A histidine on one of the target's helices is the landmark of this binding site, where both CDR1 and CDR3 of a 115-residue nanobody meet the surface. The target is a DNA-binding response regulator from Comamonadaceae, or possibly one domain of it.

Target sequence: MTIRVFLVEDTHHLQNAIRDLLQSLGDFAVVSTARTEAEANLWLLDNPGGWDLAVIDLILEQGTGMGVIAKCRRSNDGGRVMIFSDYATPGIRRHCLGLGAHVTIAKTDVNVFMDYCAALAPAN

Starting nanobody: QLQLVESGGGLVQAGGSMRLSCAASRNVDIILMGWHRQAPGKQRELVANIIGDFTYYADSVKGRFTISRDNTKNTVYLQMNSLKVEDTAVYYCAAIPQGESHLYWGQGTQVTVSS

This is the structural model for those sequences.
């Protein structure tokens, strides 16, 4: 079963890089992307239950990823919400957890990202 | 409701300096404070943020602008040096209180840089 990924990242090059990493794991497909908080929240509203994993950058040129977390939980409470950001300090991790995120991973920790995603896929 | 009040804008010559201030109406912990700007005919864009211990600057202002914060007064500052005509915009303060997820906005303050 393919894990459907919703990706919130304002940099096109990084969107493509994340897509390539997920494809290398095999059981993932990026079903949509958003570059702003407003775009993300509109897609989540229009596609309830349409995703399994949200990968969200905190710093966006327009809006913040913090504003997307609660909308993810309302869009699919069974989905996983990952913050993937350069700003993964302990205080930020606690704040995002309180908002409903499941995990916060630094963008420099690609191995941690890949390990987390691999663990979501069924063992087969 | 959190209210944010900007001050310090005005008219300045190119190459000059200006300091903006933004004060929060309540004494609450704030996780993110920052500055956005909107030039005529353009979308509002992020200029600088303080998030925890980290600062972020847009490429267009790196090396010229400095964001700083006085946590004892819930006040954020933007020191703008080497100002250019393209820095002309309405500057908005923005903040997210601890435990909340949405930005609160100030009313904006006009910065005009003349050649």
């Amino acid at each position: 079963m393919t894990i459907r990924v919703f990706l919130v990242e304002d940099t096109h090059h990084l969107q493509n890089a994340i897509r390539d990493l997920l494809q290398s794991l095999g059981d993932f497909a990026v079903v949509s992307t958003a570059r702003t908080e407003a775009e993300a929240n509109l897609w989540l509203l229009d596609n309830p239950g349409g995703w399994d994993l949200a990968v969200i950058d905190l710093i966006l040129e327009q809006g913040t990823g913090m504003g997307v977390i609660a909308k993810c939980r309302r869009s699919n409470d069974g989905g996983r919400v990952m913050i993937f950001s350069d700003y993964a300090t302990p205080g930020i991790r606690r704040h995002c957890l309180g908002l409903g995120a499941h995990v916060t991973i630094a963008k420099t920790d690609v191995n941690v990202f890949m390990d987390y995603c691999a663990a979501l896929a069924p063992a087969n | 409701q959190l209210q944010l009040v900007e001050s310090g804008g005005g008219l300045v010559q190119a190459g000059g300096s200006m300091r903006l201030s933004c004060a929060a109406s309540r004494n609450v912990d704030i996780i993110l404070m920052g500055w956005h700007r909107q030039a005529p005919g353009k979308q509002r864009e992020l200029v600088a943020n303080i998030i925890g211990d980290f600062t972020y600057y847009a490429d267009s202002v790196k090396g010229r602008f400095t964001i700083s914060r006085d946590n004892t007064k819930n006040t954020v500052y933007l020191q703008m040096n080497s100002l250019k005509v393209e820095d002309t915009a309405v500057y908005y303060c923005a903040a997210i209180p601890q435990g909340e997820s949405h930005l609160y906005w100030g009313q904006g303050t006009q910065v005009t840089v003349s050649s």

The structures here are modeled, and every effect on binding is a prediction drawn from them, not a measurement. Numbering runs sequentially along each chain and follows no antibody scheme.

In the starting design, target His95 packs against binder Ile31 and hydrogen-bonds with CDR3 residues 98 to 100. Elsewhere in CDR3, Ile96, Ser101 and Leu103 cover target Thr64, Met66, Gly67 and Leu99. CDR2 lays Ile51, Phe54 and Tyr56 over target Ile59, Tyr87, Thr89 and Ile92. Each step alters the incumbent, the best design so far, and is compared with it. All substitutions are in the binder.

## Step 1: Position 99

Gly99 to Asp ranks worse. In the incumbent, this CDR3 glycine hydrogen-bonds to target His95 through its backbone. The variant cannot be placed reliably on the target, so its contacts are unknown. Glycine allows backbone angles that other residues resist, and the loop may need that freedom.

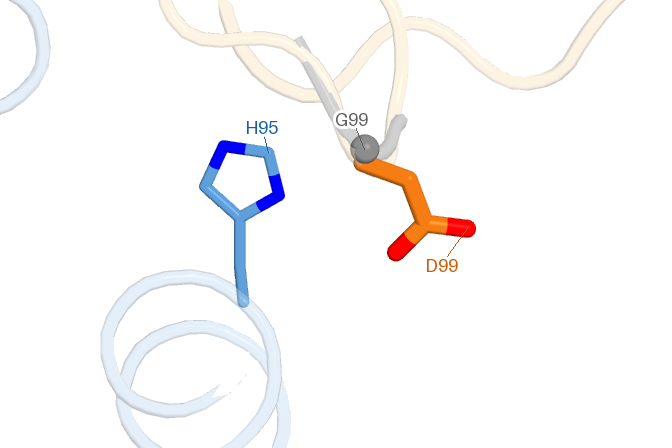
Gly99 to Asp beside target His95, with the old side chain in gray, the new one in orange and target residues in blue. In every panel, a dashed line is a polar contact in that particular model; the text counts only contacts that most of the models share.

## Step 2: Position 98

Gln98 to Tyr leaves computed binding about the same, and the incumbent stays. The glutamine's hydrogen bond to target His95 gives way to packing against the same residue. Either the two interactions are of similar value or neither contributes much.

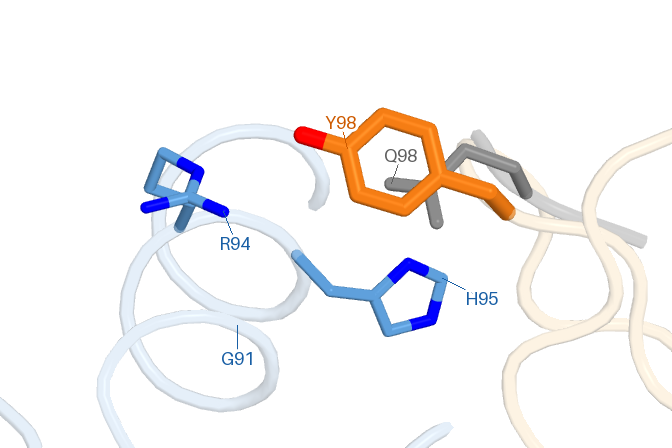
Gln98 to Tyr, with target Gly91, Arg94 and His95.

## Step 3: Positions 51, 54 and 96

Ile51 to Leu, Phe54 to Tyr and Ile96 to Val together bring a predicted loss. The original residues rest, respectively, on target Ile59 and Ile92, on Tyr87 and Thr89, and on Thr64 and Met66. Although each substitution is conservative, the variant's position becomes uncertain. Exact shape may matter in this packing, but no single change can be blamed.

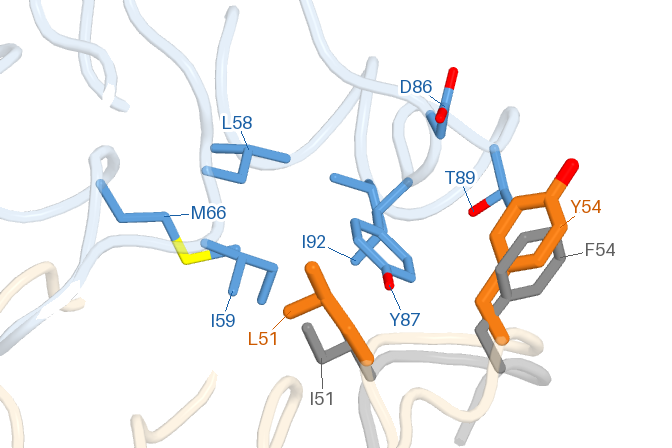
Ile51 to Leu and Phe54 to Tyr among target residues including Ile59, Tyr87, Thr89 and Ile92.

## Step 4: Position 98

With Gln98 to Pro, computed binding goes down, and no dependable model shows what replaces the hydrogen bond to target His95. Since tyrosine gives up that bond without penalty, the likelier cause is proline's ring, which restricts the backbone just where CDR3 meets the histidine.

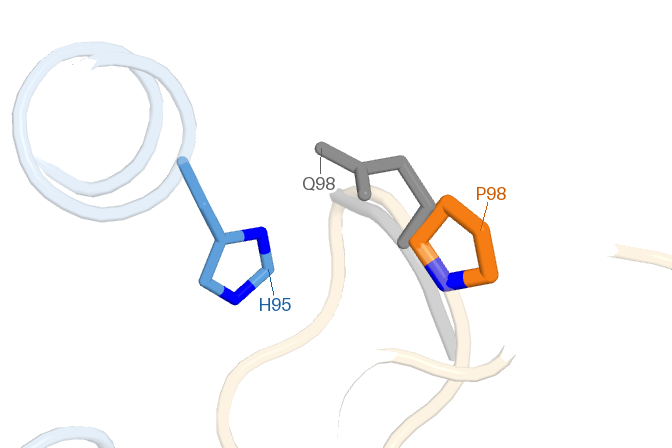
Gln98 to Pro beside target His95.

## Step 5: Position 101

The predicted effect of Ser101 to Asn is negative. The serine lies against target Leu99, and its backbone hydrogen-bonds to the backbone of target Gly67. Asparagine could in principle do both, but its placement is unresolved, and the contacts do not explain the result.

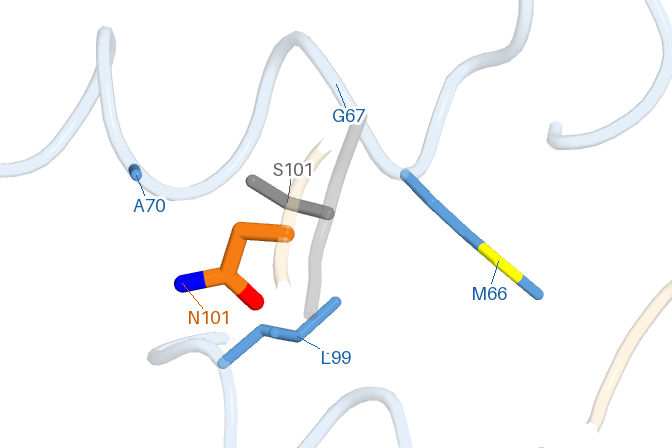
Ser101 to Asn, overlaid on the incumbent's pose near target Met66, Gly67, Ala70 and Leu99.

## Step 6: Position 96

Ile96 to Phe produces a large predicted loss. The isoleucine, early in CDR3, sits against target Thr64 and Met66, whereas the variant has no trustworthy fit. Both side chains are hydrophobic, which points to shape: a long, rigid aromatic group may find too little room.

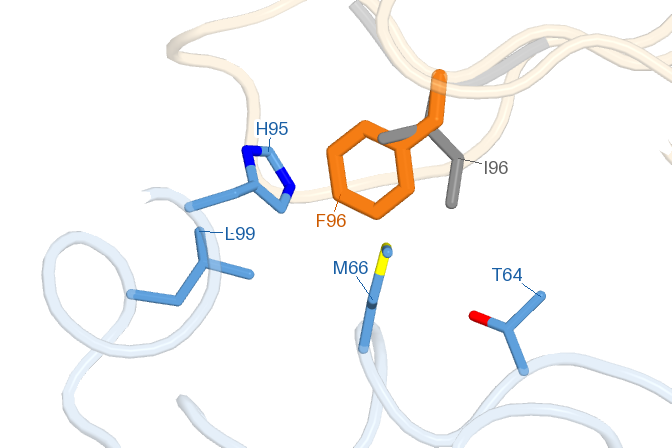
Ile96 to Phe, overlaid on the incumbent's pose with target Thr64, Met66, His95 and Leu99.

## Step 7: Positions 51, 56 and 103

A variant combining Ile51 to Trp, Tyr56 to Arg and Leu103 to Thr ranks far worse. Binder Ile51 and Tyr56 both touch target Ile59, while binder Leu103 touches target Thr64. The new contacts cannot be established. Added bulk and charge could disturb the nonpolar patch, and threonine offers less packing surface than leucine, but these possibilities cannot be separated.

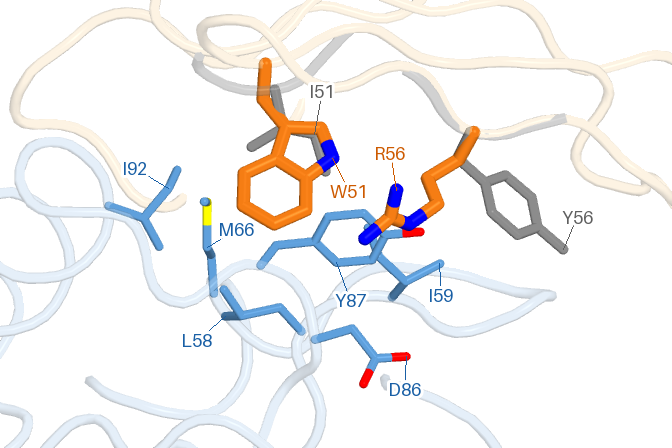
Ile51 to Trp and Tyr56 to Arg, overlaid on the incumbent's pose near target Ile59, Tyr87 and Ile92.

## Step 8: Positions 51, 101 and 103

Ile51 to Leu, Ser101 to Thr and Leu103 to Ile send computed binding down. The positions face target Ile59 and Ile92, Gly67 and Leu99, and Thor64, respectively, and the variant cannot be positioned with confidence. Leucine at 51 also appears in step 3, which makes it a suspect, though it is never tested alone.

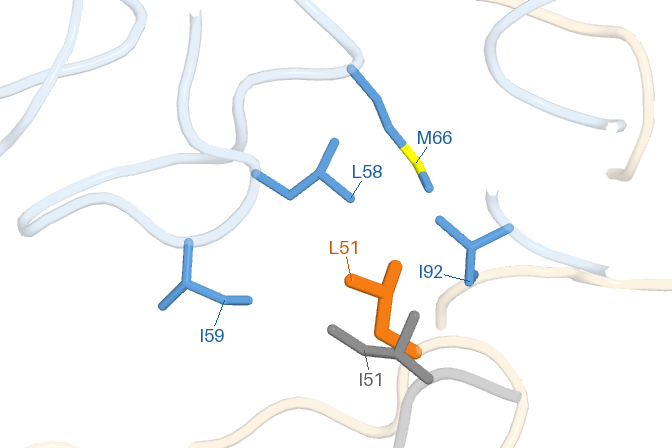
Ile51 to Leu, with target Leu58, Ile59, Met66 and Ile92.

## Step 9: Position 100

Glu100 to Val ranks worse, so the starting design remains the incumbent. The glutamate bonds to target His95 through its backbone, and the valine's contacts are uncertain. A side chain can influence a backbone contact indirectly: valine branches close to the main chain and may favor a different loop shape.

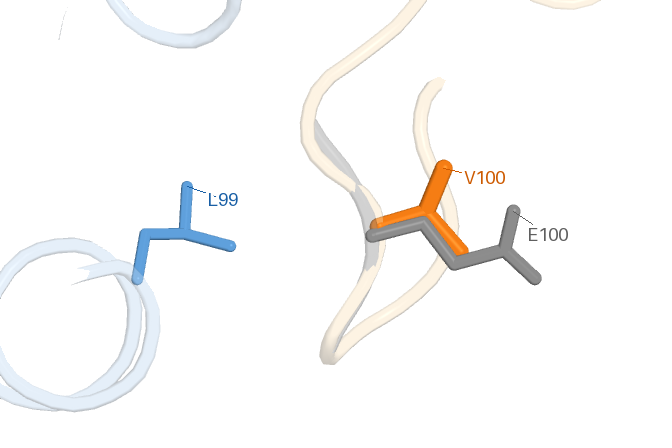
Glu100 to Val near target Leu99.

## Step 10: Positions 52, 101 and 103

With Gly52 to Asp, Ser101 to Asp and Leu103 to Glu, computed binding goes up, and all three enter the incumbent. Binder Gly52 has no persistent contact, but Asp52 hydrogen-bonds to target Thr89 and the backbone of Gly91. These lie at the start of a helix, where exposed backbone NH groups often suit a carboxylate.

Binder Asp101 still meets target Leu99, although the backbone bond to Gly67 is not seen in this model, and Glu103 only grazes target Thr64. The new CDR2 bonds are a plausible source of the predicted gain, but this step does not isolate them.

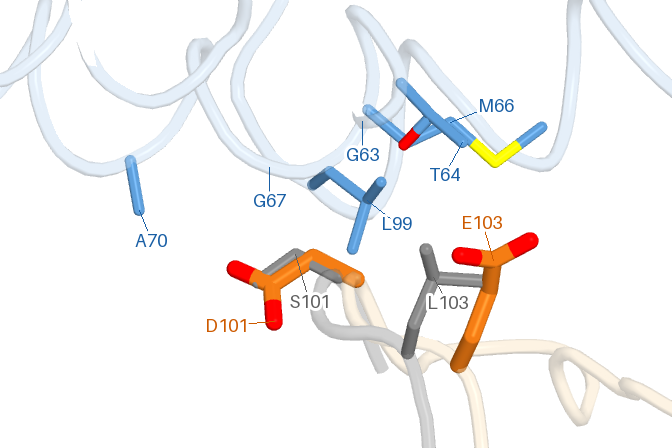
Ser101 to Asp and Leu103 to Glu near target Thr64, Met66, Gly67 and Leu99.

## Step 11: Position 96

Ile96 to Phe, now made in the new incumbent, again ranks far worse. Isoleucine rests on target Met66 here, and the phenylalanine variant finds no convincing placement. The same result in two backgrounds strengthens the inference that the ring does not fit.

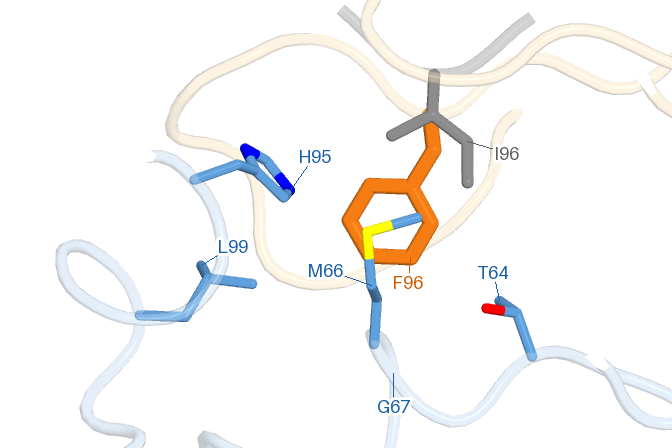
Ile96 to Phe, with target Thr64, Met66, Gly67, His95 and Leu99.

## Step 12: Position 52

For Asp52 to Val, the predicted effect is strongly negative. A valine side chain cannot accept the hydrogen bonds from target Thr89 and Gly91, and the modeled complex becomes unreliable. This supports an important role for the aspartate, although valine's branched shape may add a penalty of its own.

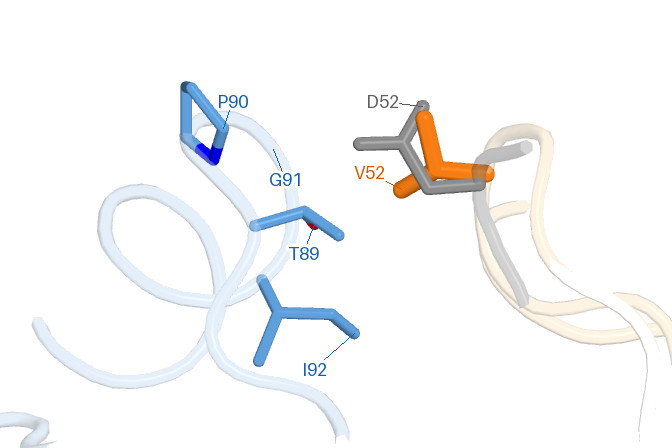
Asp52 to Val, overlaid on the incumbent's pose with target Thr89, Pro90, Gly91 and Ile92.

## Step 13: Position 98

Gln98 to Thr gives a predicted gain and is carried forward. Glutamine both hydrogen-bonds to and packs against target His95, whereas threonine scarcely reaches it. The contacts therefore do not explain the improvement, though they agree with step 2 that this hydrogen bond is dispensable.

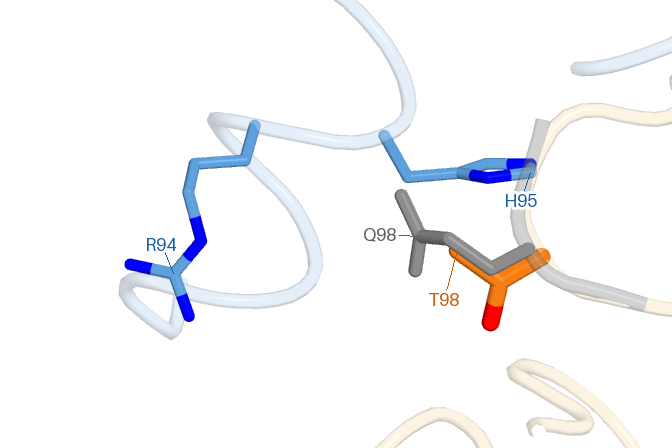
Gln98 to Thr beside target Arg94 and His95.

## Step 14: Position 55

The predicted effect of Thr55 to Tyr is roughly neutral, and threonine stays. Neither side chain keeps a steady contact with the target. Even between two interface residues of CDR2, a larger group seems to add little if it has no partner.

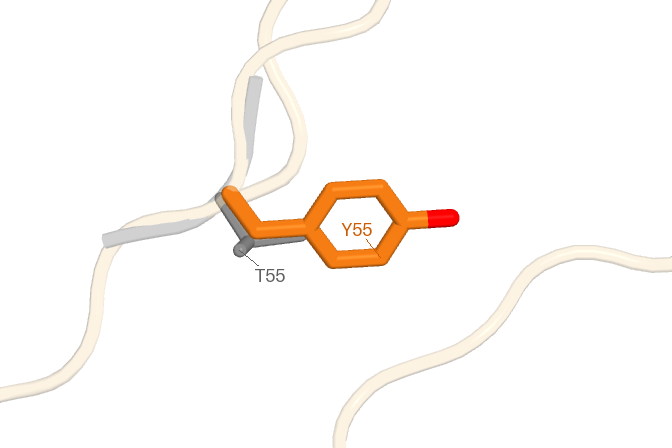
Thr55 to Tyr, with no target residue close enough to be drawn.

## Step 15: Positions 52, 53 and 101

After Asp52 to Ser, Asp53 to Tyr and Asp101 to Leu, computed binding goes down sharply. In the incumbent, Asp52 bonds to target Thr89 and Gly91, Asp53 has no lasting contact, and Asp101 touches target Leu99, with the backbone bond to Gly67 present again. The variant's arrangement is unclear. A penalty for losing Asp52 would fit step 12, but the other substitutions may contribute.

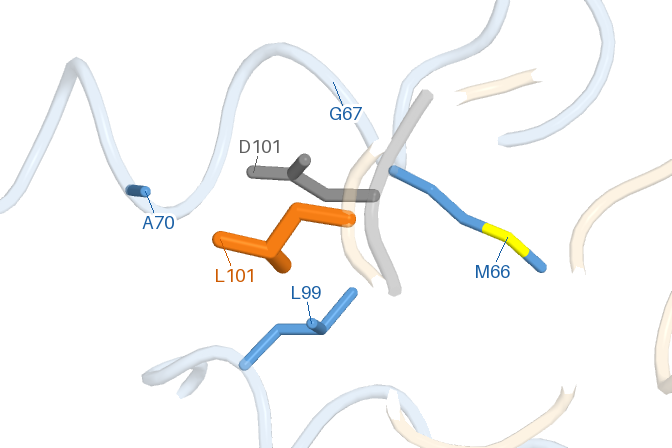
Asp101 to Leu, overlaid on the incumbent's pose with target Met66, Gly67, Ala70 and Leu99.

## Step 16: Position 54

Phe54 to Lys ranks better and joins the incumbent. The phenylalanine contacts target Ile59, Asp86 and Tyr87, while the lysine lies against Tyr87 and Thr89. Other contacts shift too: binder Ile31 gains target Ile92, binder Ile51 gains target Tyr87, and binder Asp52 trades packing on target Ile92 for Gly91.

Lysine's flexible hydrocarbon stem can pack against an aromatic ring, and it may let the neighboring residues settle better. Its charge could also suit nearby target Asp86, though no salt bridge is seen.

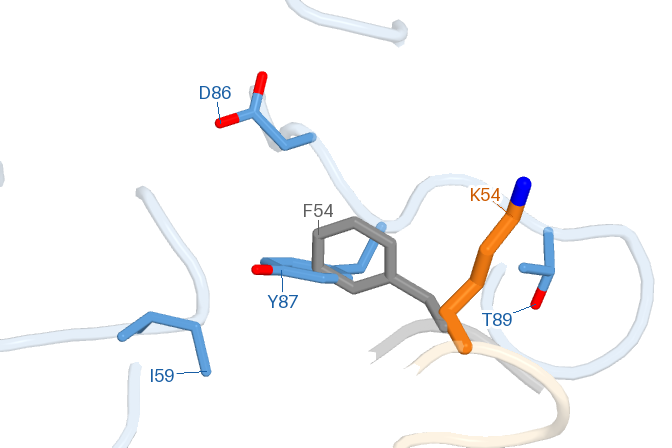
Phe54 to Lys, with target Ile59, Asp86, Tyr87 and Thr89.

## Step 17: Positions 31, 49 and 56

Ile31 to Ser, Asn49 to Asp and Tyr56 to Leu cause a large predicted loss. Binder Ile31 spans target Met66, Ile92 and His95, Tyr56 covers target Ile59 and Tyr87, and Asn49 just brushes target Ile59. No reliable complex emerges for the variant. Smaller side chains at 31 and 56 may sacrifice packing, and a charge at 49 may sit poorly near a nonpolar surface, but their shares are unknown.

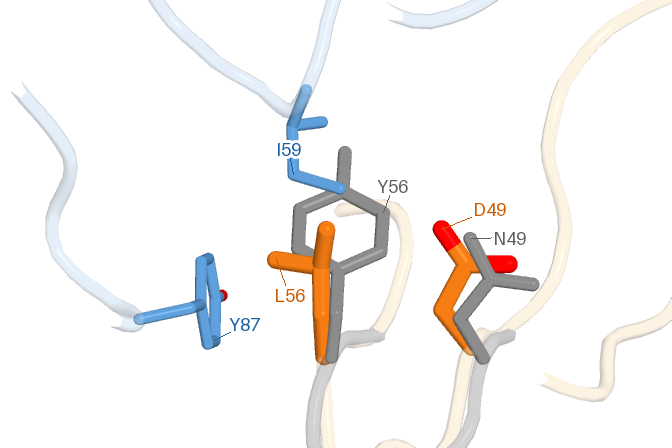
Tyr56 to Leu and Asn49 to Asp, overlaid on the incumbent's pose with target Ile59 and Tyr87.

## What the target favors

The best design overall is the incumbent from step 16. It carries Gly52 to Asp, Phe54 to Lys, Gln98 to Thr, Ser101 to Asp and Leu103 to Glu. It ranks far better than the start, and its interface is predicted with confidence.

Final nanobody: QLQLVESGGGLVQAGGSMRLSCAASRNVDIILMGWHRQAPGKQRELVANIIDDKTYYADSVKGRFTISRDNTKNTVYLQMNSLKVEDTAVYYCAAIPTGEDHEYWGQGTQVTVSS

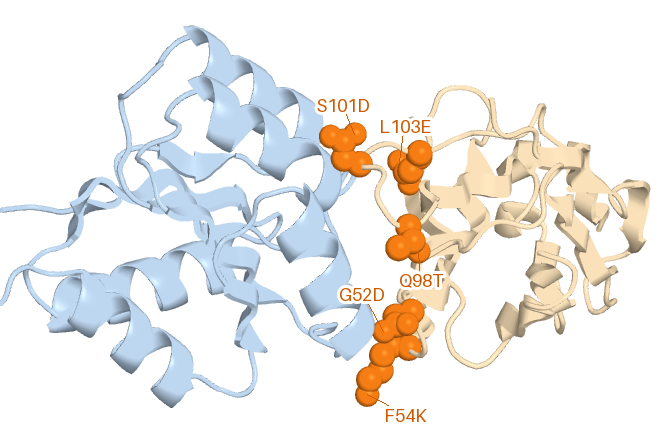
The final complex, with the target in pale blue, the binder in pale orange and side chains that differ from the start as orange spheres.

The predictions favor a closely fitted nonpolar center, with binder Ile31, Ile51, Tyr56 and Ile96 covering target Ile59, Thr64, Met66, Tyr87, Ile92 and His95. The evidence is clearest at 96, where phenylalanine should be avoided. The other three are changed only in combinations, all unfavorable.

Beside this center, the predictions favor aspartate at binder position 52, as a hydrogen-bond acceptor for target Thr89 and Gly91, and strongly disfavor valine. At 54 they prefer flexible lysine to phenylalanine against target Tyr87.

In CDR3, they favor preserving the backbone bonds from Gly99 and Glu100 to target His95, and from residue 101 to target Gly67. Threonine ranks best of the residues tried at 98, while proline at 98, aspartate at 99, valine at 100 and asparagine at 101 each bring a predicted loss. Binder Asp101 and Glu103 belong to the favored design, but neither is shown to help alone, and Glu103 lies near the like charge of target Glu37.